# Fitting a nanobody to a pair of helices on an FMN hydrolase

A surface rich in alanine and proline gives a binder little to grip. Its side chains are compact and nonpolar, so recognition has to draw on shape, exposed backbone and the few longer side chains nearby. That was the problem posed by two helices and their adjoining loops on the FMN hydrolase / 5-amino-6-(5-phospho-D-ribitylamino)uracil phosphatase from Pseudomonadota.

Target sequence: MNIVFDFGGVLFRWQPHEFFPRLLPQRANSEAATSALVADFFQGFTGDWGDFDRGVVDEVRLAQRIAWRTGLALAEVQTIIDAVPNELQPLPHTQPLLNRLRERGHRLFFLSNMPKPYAAHLERTQPLSDWFVDGIFSSRIGIIKPEPAIFHRATAQFGIAPADTVFIDDYLMNVKAASAIGWHGIHFLSASQCESNLAARGLL

Starting nanobody (VHH): EVQLVESGGGLVQAGGSLRLSCVASGITISGDVMAWYRQPPGNERDWVATIDEDLTYYADSVKGRFTVSRDNAKNTLYLQMNSLEPEDTATYYCWDVNSDIWGQGTLVTVSS

This is the structural model for those sequences.
Amino acid sequence: MNIVFDFGGVLFRWQPHEFFPRLLPQRANSEAATSALVADFFQGFTGDWGDFDRGVVDEVRLAQRIAWRTGLALAEVQTIIDAVPNELQPLPHTQPLLNRLRERGHRLFFLSNMPKPYAAHLERTQPLSDWFVDGIFSSRIGIIKPEPAIFHRATAQFGIAPADTVFIDDYLMNVKAASAIGWHGIHFLSASQCESNLAARGLL
Amino acid sequence: EVQLVESGGGLVQAGGSLRLSCVASGITISGDVMAWYRQPPGNERDWVATIDEDLTYYADSVKGRFTVSRDNAKNTLYLQMNSLEPEDTATYYCWDVNSDIWGQGTLVTVSS
């Protein structure tokens, strides 16, 4: 089988509700304030951050747009932007899960909404070529999830058949968009839930 | 009430053509990703075609024979099926991906 992985919240840590209070404690001083700030900052990854994921805005412009829209100081915005690489660490299940699937003979790929500087960081610091046959970072092709076009592009680039492909992502709309291109999907909620689903499909 | 209703299915000879319609009520499909799936008798649902704005995508088994389109003014999704083969026999479903609403299906039978 072909197994295509998301990164953030699936294989790599992504917990803005944990790092915003640490990095901006004056702004994120309650659970409600943190949730509102995270929502305003990222806009569900569809606004300014979505453009960053698409690779059509650079870091300087991104910071200016977020600061203007949110009322945060530019330095506060820059603090969050600079911290992201350190937040993108492998989760405890990442290496064991990938190793088990590879030992079973599956072909592993990644498909990640990821801005250019963070994509470059992950390539430099993580053993992506040891884990995956191939992968796509959204910012390098100008297409983002959940646009069906990115799954169509991945199908061609990876040389995979949709009917023999399982996509694993923690964002339900991304899973649905992959299904709209004929891939199978697992909505990732936890490592144990994901492993149980894979085992039920005979893949683990 | 929100629903998708497929129509236009029926019995057709191999090599023939059919046009399926999926009429939406209670929701607007303009701007949504819309898809066709089919379920052959005794089998799992298979992806057929998808439309996103003006972009269209097809399963390899139907590419060149089937065309997905929509008319936003009529709130209707279409599937034009040409050069039908017995392997195209299935119940055809439309799916609004954004709202996660499925139709009840329309049966297409292709005889040899």

All structures and binding effects described here were predicted, and none were measured. A script made each mutant from the working design, meaning the best one so far, and the two were then compared. Residues are numbered sequentially along each chain, without an antibody numbering scheme.

## CDR2 and CDR3 against the helices

The first mutant changed the binder's Tyr57 to Glu, in CDR2, and was predicted to be strongly damaging. The tyrosine had rested against the target's Pro148, Ala149, His152 and Ile181, spanning both helices. With glutamate, no reliable binding arrangement emerged, plausibly because a flexible, charged side chain was a poor cover for this largely nonpolar patch.

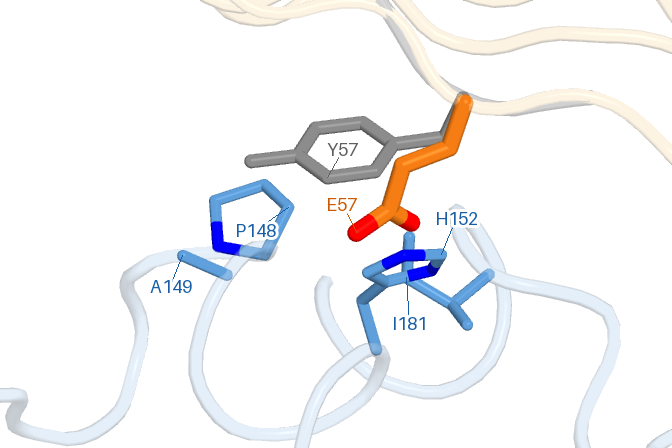
Tyr57 to Glu overlaid on the earlier pose, with the old side chain in gray, the new one in orange, and target residues Pro148, Ala149, His152 and Ile181 in blue. Throughout, dashed lines are the polar contacts of just the one model drawn; the discussion ignores those that don't recur across predictions.

Thr50 to Ile, also in CDR2, was predicted to be severely damaging. The threonine had touched the target's Ala180 and hydrogen-bonded to its backbone. Isoleucine is also branched but is larger and has no hydroxyl, which may explain why the mutant could not be placed with confidence.

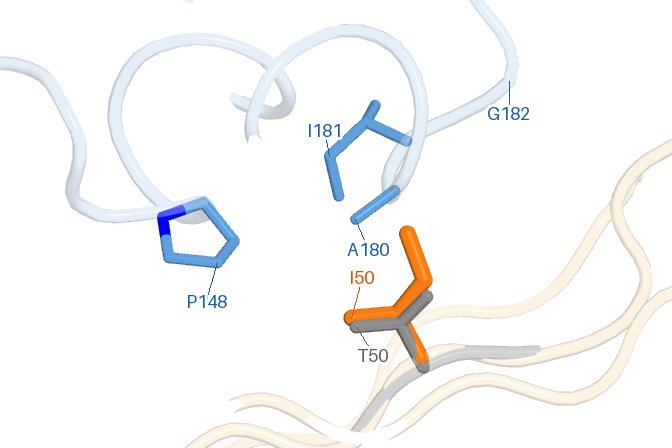
Thr50 to Ile on the earlier pose, beside target Pro148, Ala180, Ile181 and Gly182.

In CDR3, Asp100 to Glu came out as highly damaging in the prediction. The aspartate had formed a salt bridge with the target's Lys176. Glutamate kept the charge and added only one methylene, yet the complex became uncertain, a larger effect than the contacts could explain.

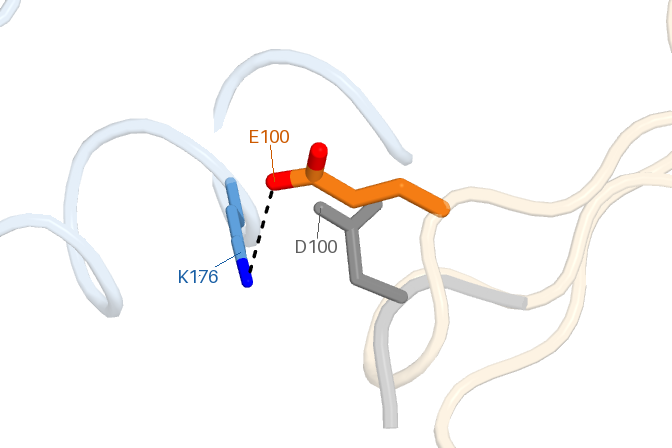
Asp100 to Glu, with target Lys176.

Changing the binder's Tyr57 to Met was predicted to be very damaging. No dependable pose remained once the ring over the target's Pro148 and His152 was gone, suggesting that a flexible hydrophobic chain could not stand in for a flat aromatic face.

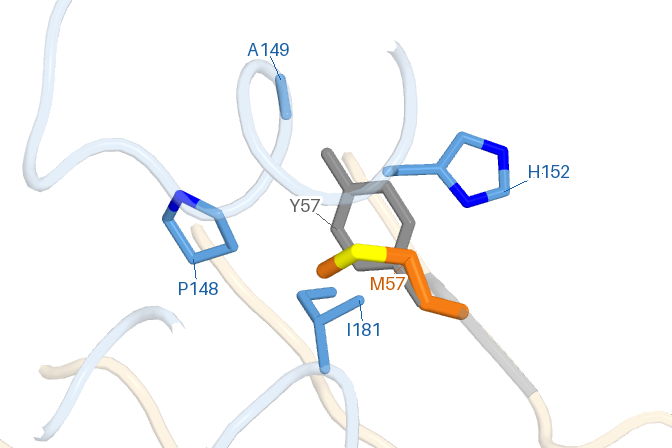
Tyr57 to Met on the earlier pose, against target Pro148, Ala149, His152 and Ile181.

## CDR1 beside the target's Pro148 and Ala180

Val33 to Ile, in CDR1, was predicted to be advantageous. Both residues lay against the target's Pro148, and the extra carbon may have made that fit snugger. CDR3 also changed its hold on the target's Lys176: the backbone of binder Val97 gained a hydrogen bond to it, while Asp100 lost its salt bridge. Ile33 entered the working design.

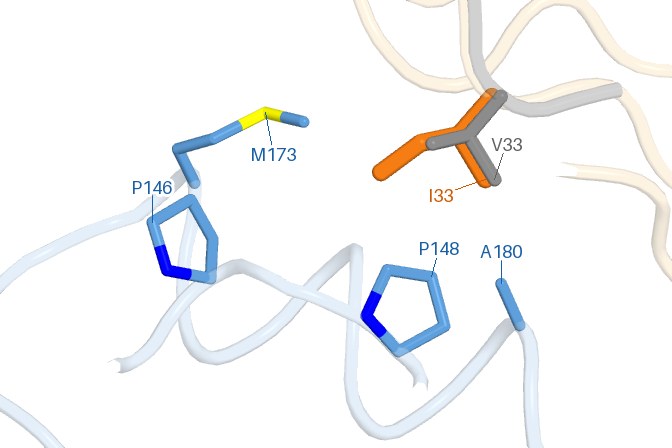
Val33 to Ile, with target Pro146, Pro148, Met173 and Ala180.

Two residues along, the prediction for Ala35 to Val was advantageous. Alanine had made no consistent contact with the target, whereas valine reached its Ala180. The added methyl groups probably filled space beside that small side chain, and the edit was carried forward with Ile33.

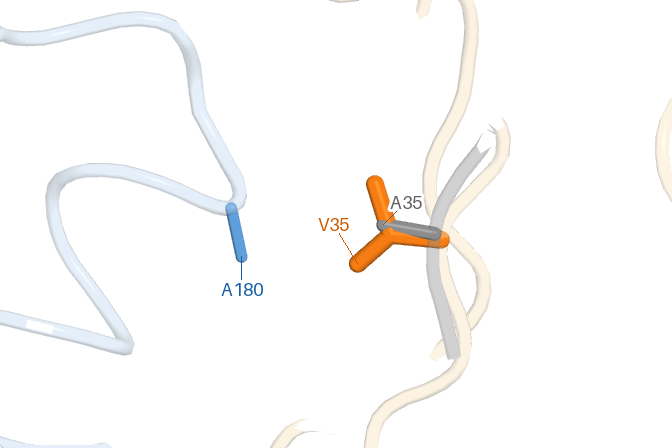
Ala35 to Val, with target Ala180.

## CDR3 at the target's Lys176, CDR2 at its His152

The CDR3 edit Val97 to Asp was predicted to be strongly damaging. In the working design, valine leaned on the target's Met173 and Lys176, alongside its backbone hydrogen bond. An acid might seem a natural partner for lysine, but this mutant had no convincing pose. The position probably needed to meet the nonpolar parts of those two side chains.

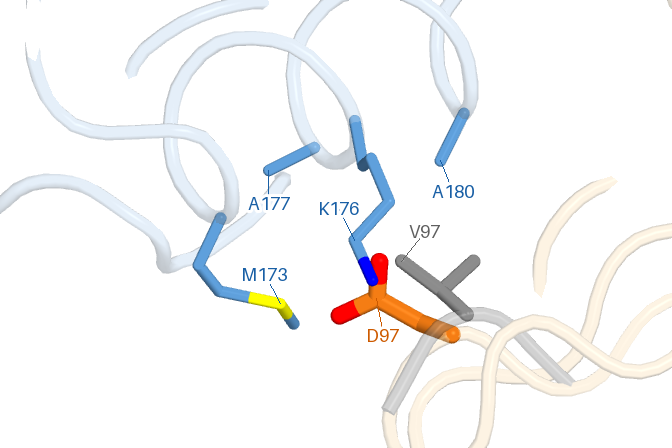
Val97 to Asp on the earlier pose, near target Met173, Lys176, Ala177 and Ala180.

Back in CDR2, Tyr57 to Phe was predicted to be tolerated, faring about the same as the working design. Phenylalanine kept the contacts with the target's Pro148, Ala149, His152 and Ile181, and binder Thr50 now also touched Pro148. The tyrosine hydroxyl therefore appeared dispensable, but with no clear gain, Tyr57 stayed.

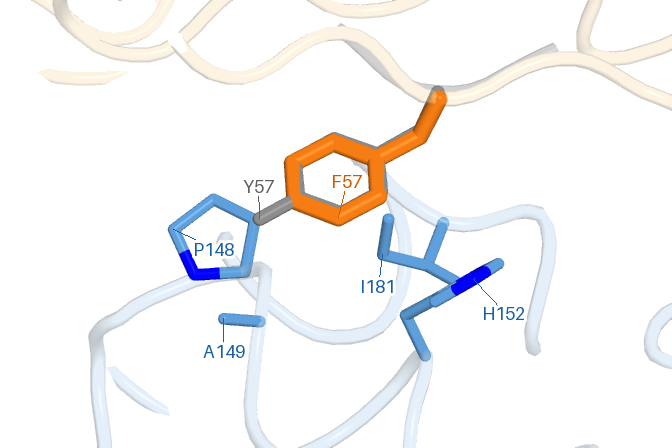
Tyr57 to Phe, against target Pro148, Ala149, His152 and Ile181.

A mutant carrying Asn98 to Thr in CDR3 was predicted to be tolerated, with little overall change. Asparagine had only grazed the target's Met173 and Lys176, and threonine grazed just Met173. The binder's Asp100 regained its salt bridge as Val97 lost its Met173 contact and its hydrogen bond, perhaps an even trade. The edit was not kept.

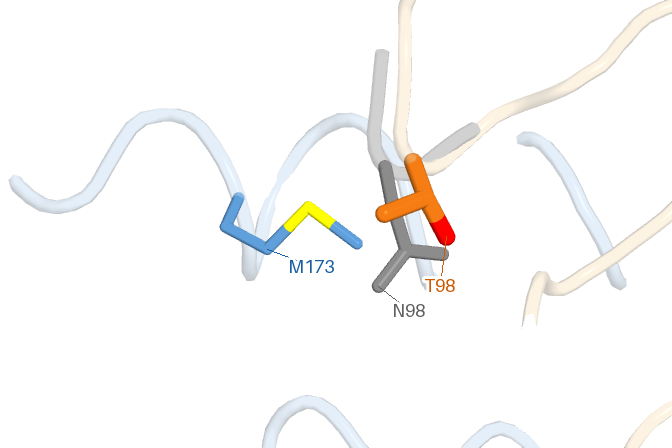
Asn98 to Thr, with target Met173.

For the binder's Tyr57 to Asn, the predicted effect was severely damaging. A short polar amide presumably could not span the target's Pro148, His152 and Ile181 as the ring had, and the nanobody's placement became unreliable.

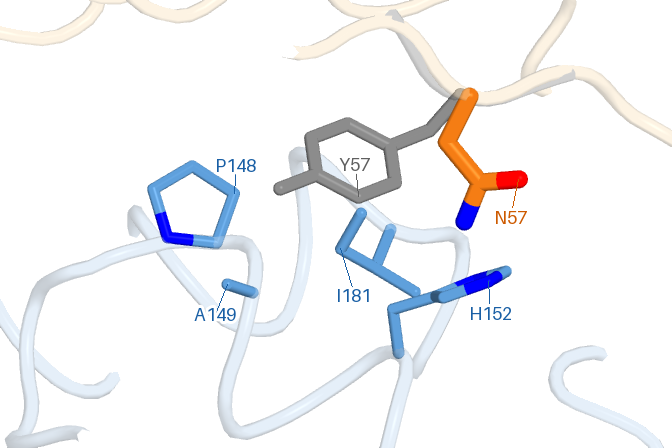
Tyr57 to Asn on the earlier pose, with target Pro148, Ala149, His152 and Ile181.

Asn98 to Ser, in CDR3, was predicted to be damaging. Serine brushed the target's Met173 and Lys176 much as asparagine had, while Lys176 again exchanged its hydrogen bond with binder Val97 for the salt bridge with Asp100. Threonine had brought a similar exchange at no evident cost, so the contacts did not account for the difference.

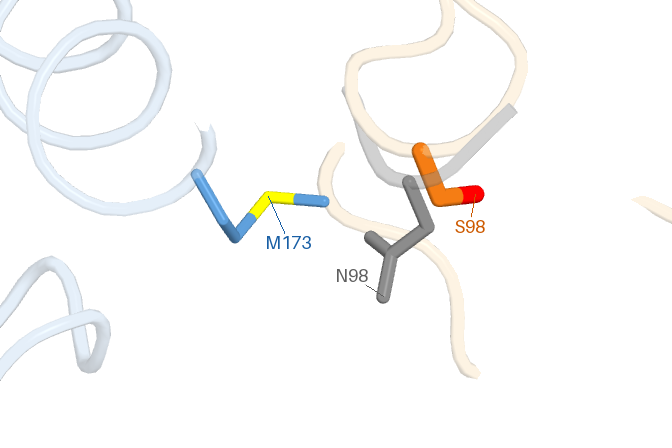
Asn98 to Ser, with target Met173.

## CDR1 and CDR2 across the two helices

Changing the binder's Ile33 to Thr was predicted to be highly damaging. Isoleucine had sat against the target's Pro148, but threonine only skimmed that residue and Ala180. Binder Tyr57 also lost touch with target Ala149, and binder Val97 lost its Met173 contact and its hydrogen bond to Lys176. A smaller, more polar residue here seemed to loosen the wider interface.

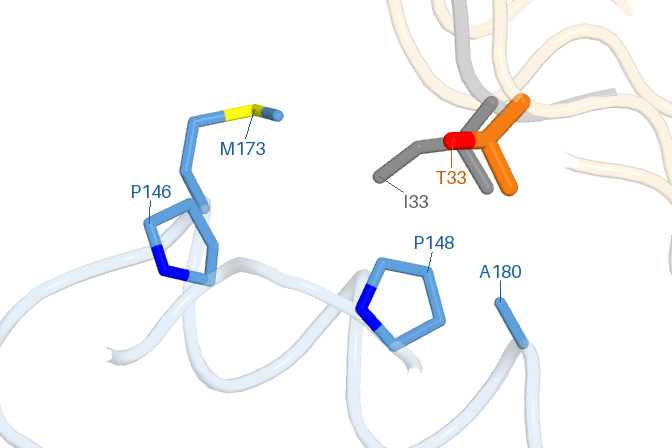
Ile33 to Thr, with target Pro146, Pro148, Met173 and Ala180.

In CDR2, Thr50 to Ser was predicted to be strongly damaging. Serine retained a hydroxyl that could in principle bond to the backbone of the target's Ala180, yet no trustworthy pose resulted. Threonine's methyl group may have both supplied packing and held the hydroxyl in position.

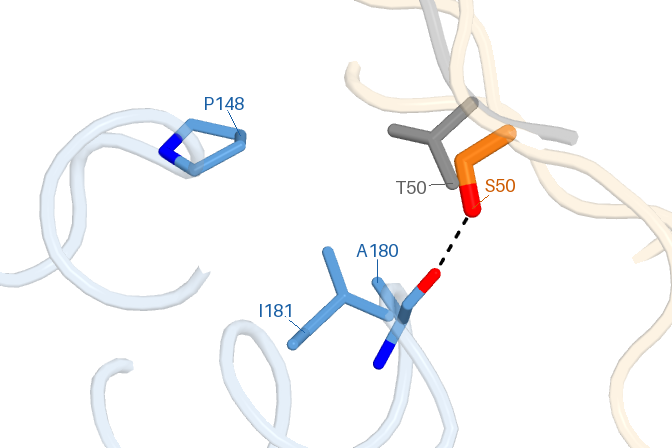
Thr50 to Ser, beside target Pro148, Ala180 and Ile181.

At the same position, the prediction for Thr50 to Gly was very damaging. Glycine left no side chain to meet the target's Ala180 and may have made the strand more flexible. The binding arrangement was unresolved.

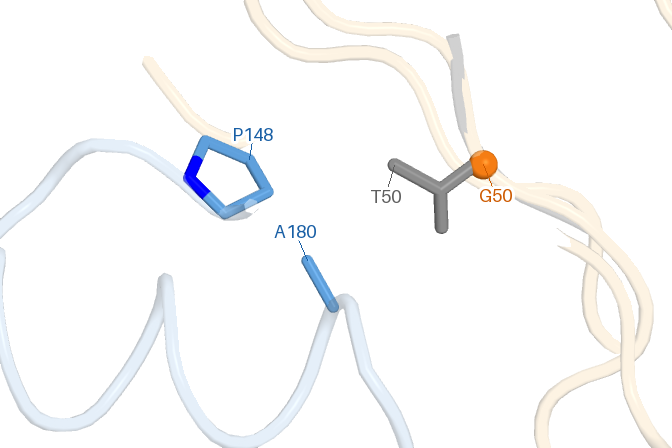
Thr50 to Gly on the earlier pose, beside target Pro148 and Ala180.

The binder's Thr50 to Tyr was predicted to be severely damaging. The nanobody adopted a different pose, in which tyrosine hydrogen-bonded to the target's Gln193 and Asn197 and lay against Gln193. The ring was probably too large for threonine's place beside Ala180, and the new contacts did not appear to make up for the original fit.

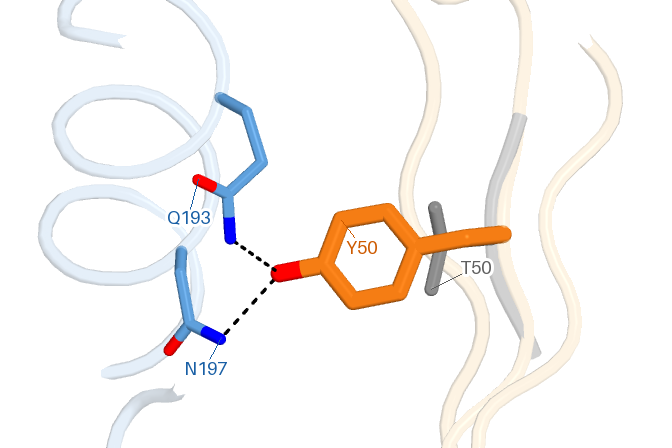
Thr50 to Tyr, with the old binder overlaid on the new pose near target Gln193 and Asn197.

Nearby in CDR2, Asp52 to Tyr was predicted to be advantageous. Both side chains touched the target's Pro148, so any gain likely came from the quality of that contact. Aromatic faces pair well with proline rings, and removing an acid near the target's Glu147 may also have helped. Tyr52 joined the working design.

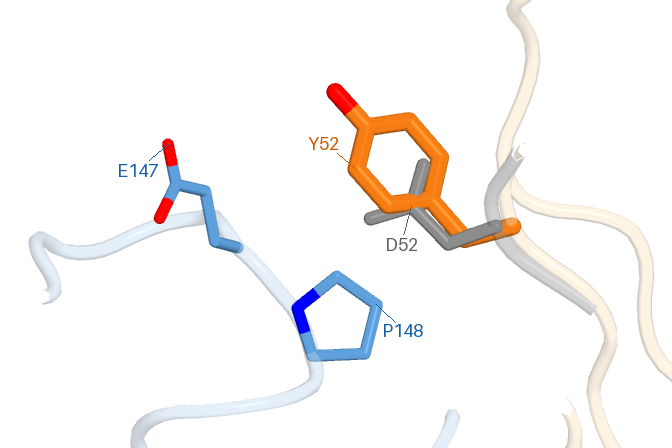
Asp52 to Tyr, with target Glu147 and Pro148.

On that background, the binder's Tyr57 to Asp was predicted to be strongly damaging. A short, charged side chain replaced the ring that had bridged the target's helices and, as with glutamate, no credible pose was found. The loss of nonpolar cover was again the likely cause, and Tyr57 was retained.

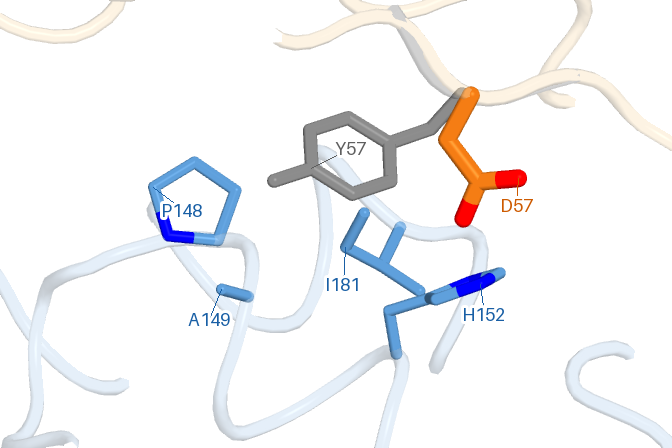
Tyr57 to Asp on the earlier pose, against target Pro148, Ala149, His152 and Ile181.

## The interface as a whole

The best design combined Val33 to Ile, Ala35 to Val and Asp52 to Tyr. It was predicted to be far better than the starting nanobody, and its interface was modelled with confidence.

Final sequence: EVQLVESGGGLVQAGGSLRLSCVASGITISGDIMVWYRQPPGNERDWVATIYEDLTYYADSVKGRFTVSRDNAKNTLYLQMNSLEPEDTATYYCWDVNSDIWGQGTLVTVSS

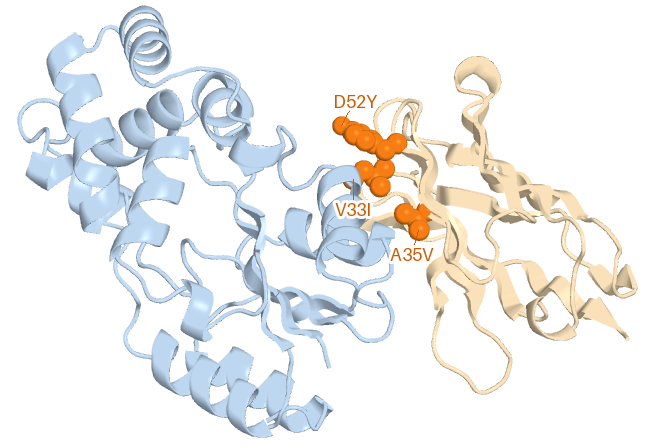
The final complex, with the target in pale blue, the binder in pale orange and the side chains that differ from the start as orange spheres.

The predictions favored surrounding the target's Pro148 with nonpolar surface: isoleucine at binder position 33, tyrosine at 52, and an aromatic ring, Tyr or Phe, at 57. At the target's Ala180, they favored valine at binder position 35 and threonine at 50, where every replacement tried fared far worse. Against the target's Met173 and Lys176, they preferred valine to aspartate at binder position 97.

Three unedited binder residues completed the modelled interface, though their importance went untested. Framework Tyr37 and Trp47 hydrogen-bonded to the target backbone at Ser179 and Ala180, respectively, and Trp95 of CDR3 covered the target's Lys176, Ser179 and Ala180.

The predictions argued against giving up the ring at binder position 57, putting a small polar residue at 33, resizing Thr50, placing serine at 98 or, in the starting design, lengthening Asp100. The salt bridge to Lys176 was a poor guide, since it disappeared in an improved mutant and returned in others that were no better. Overall, they favored close nonpolar contact around the target's proline and alanine, with the hydrogen bonds to its backbone preserved.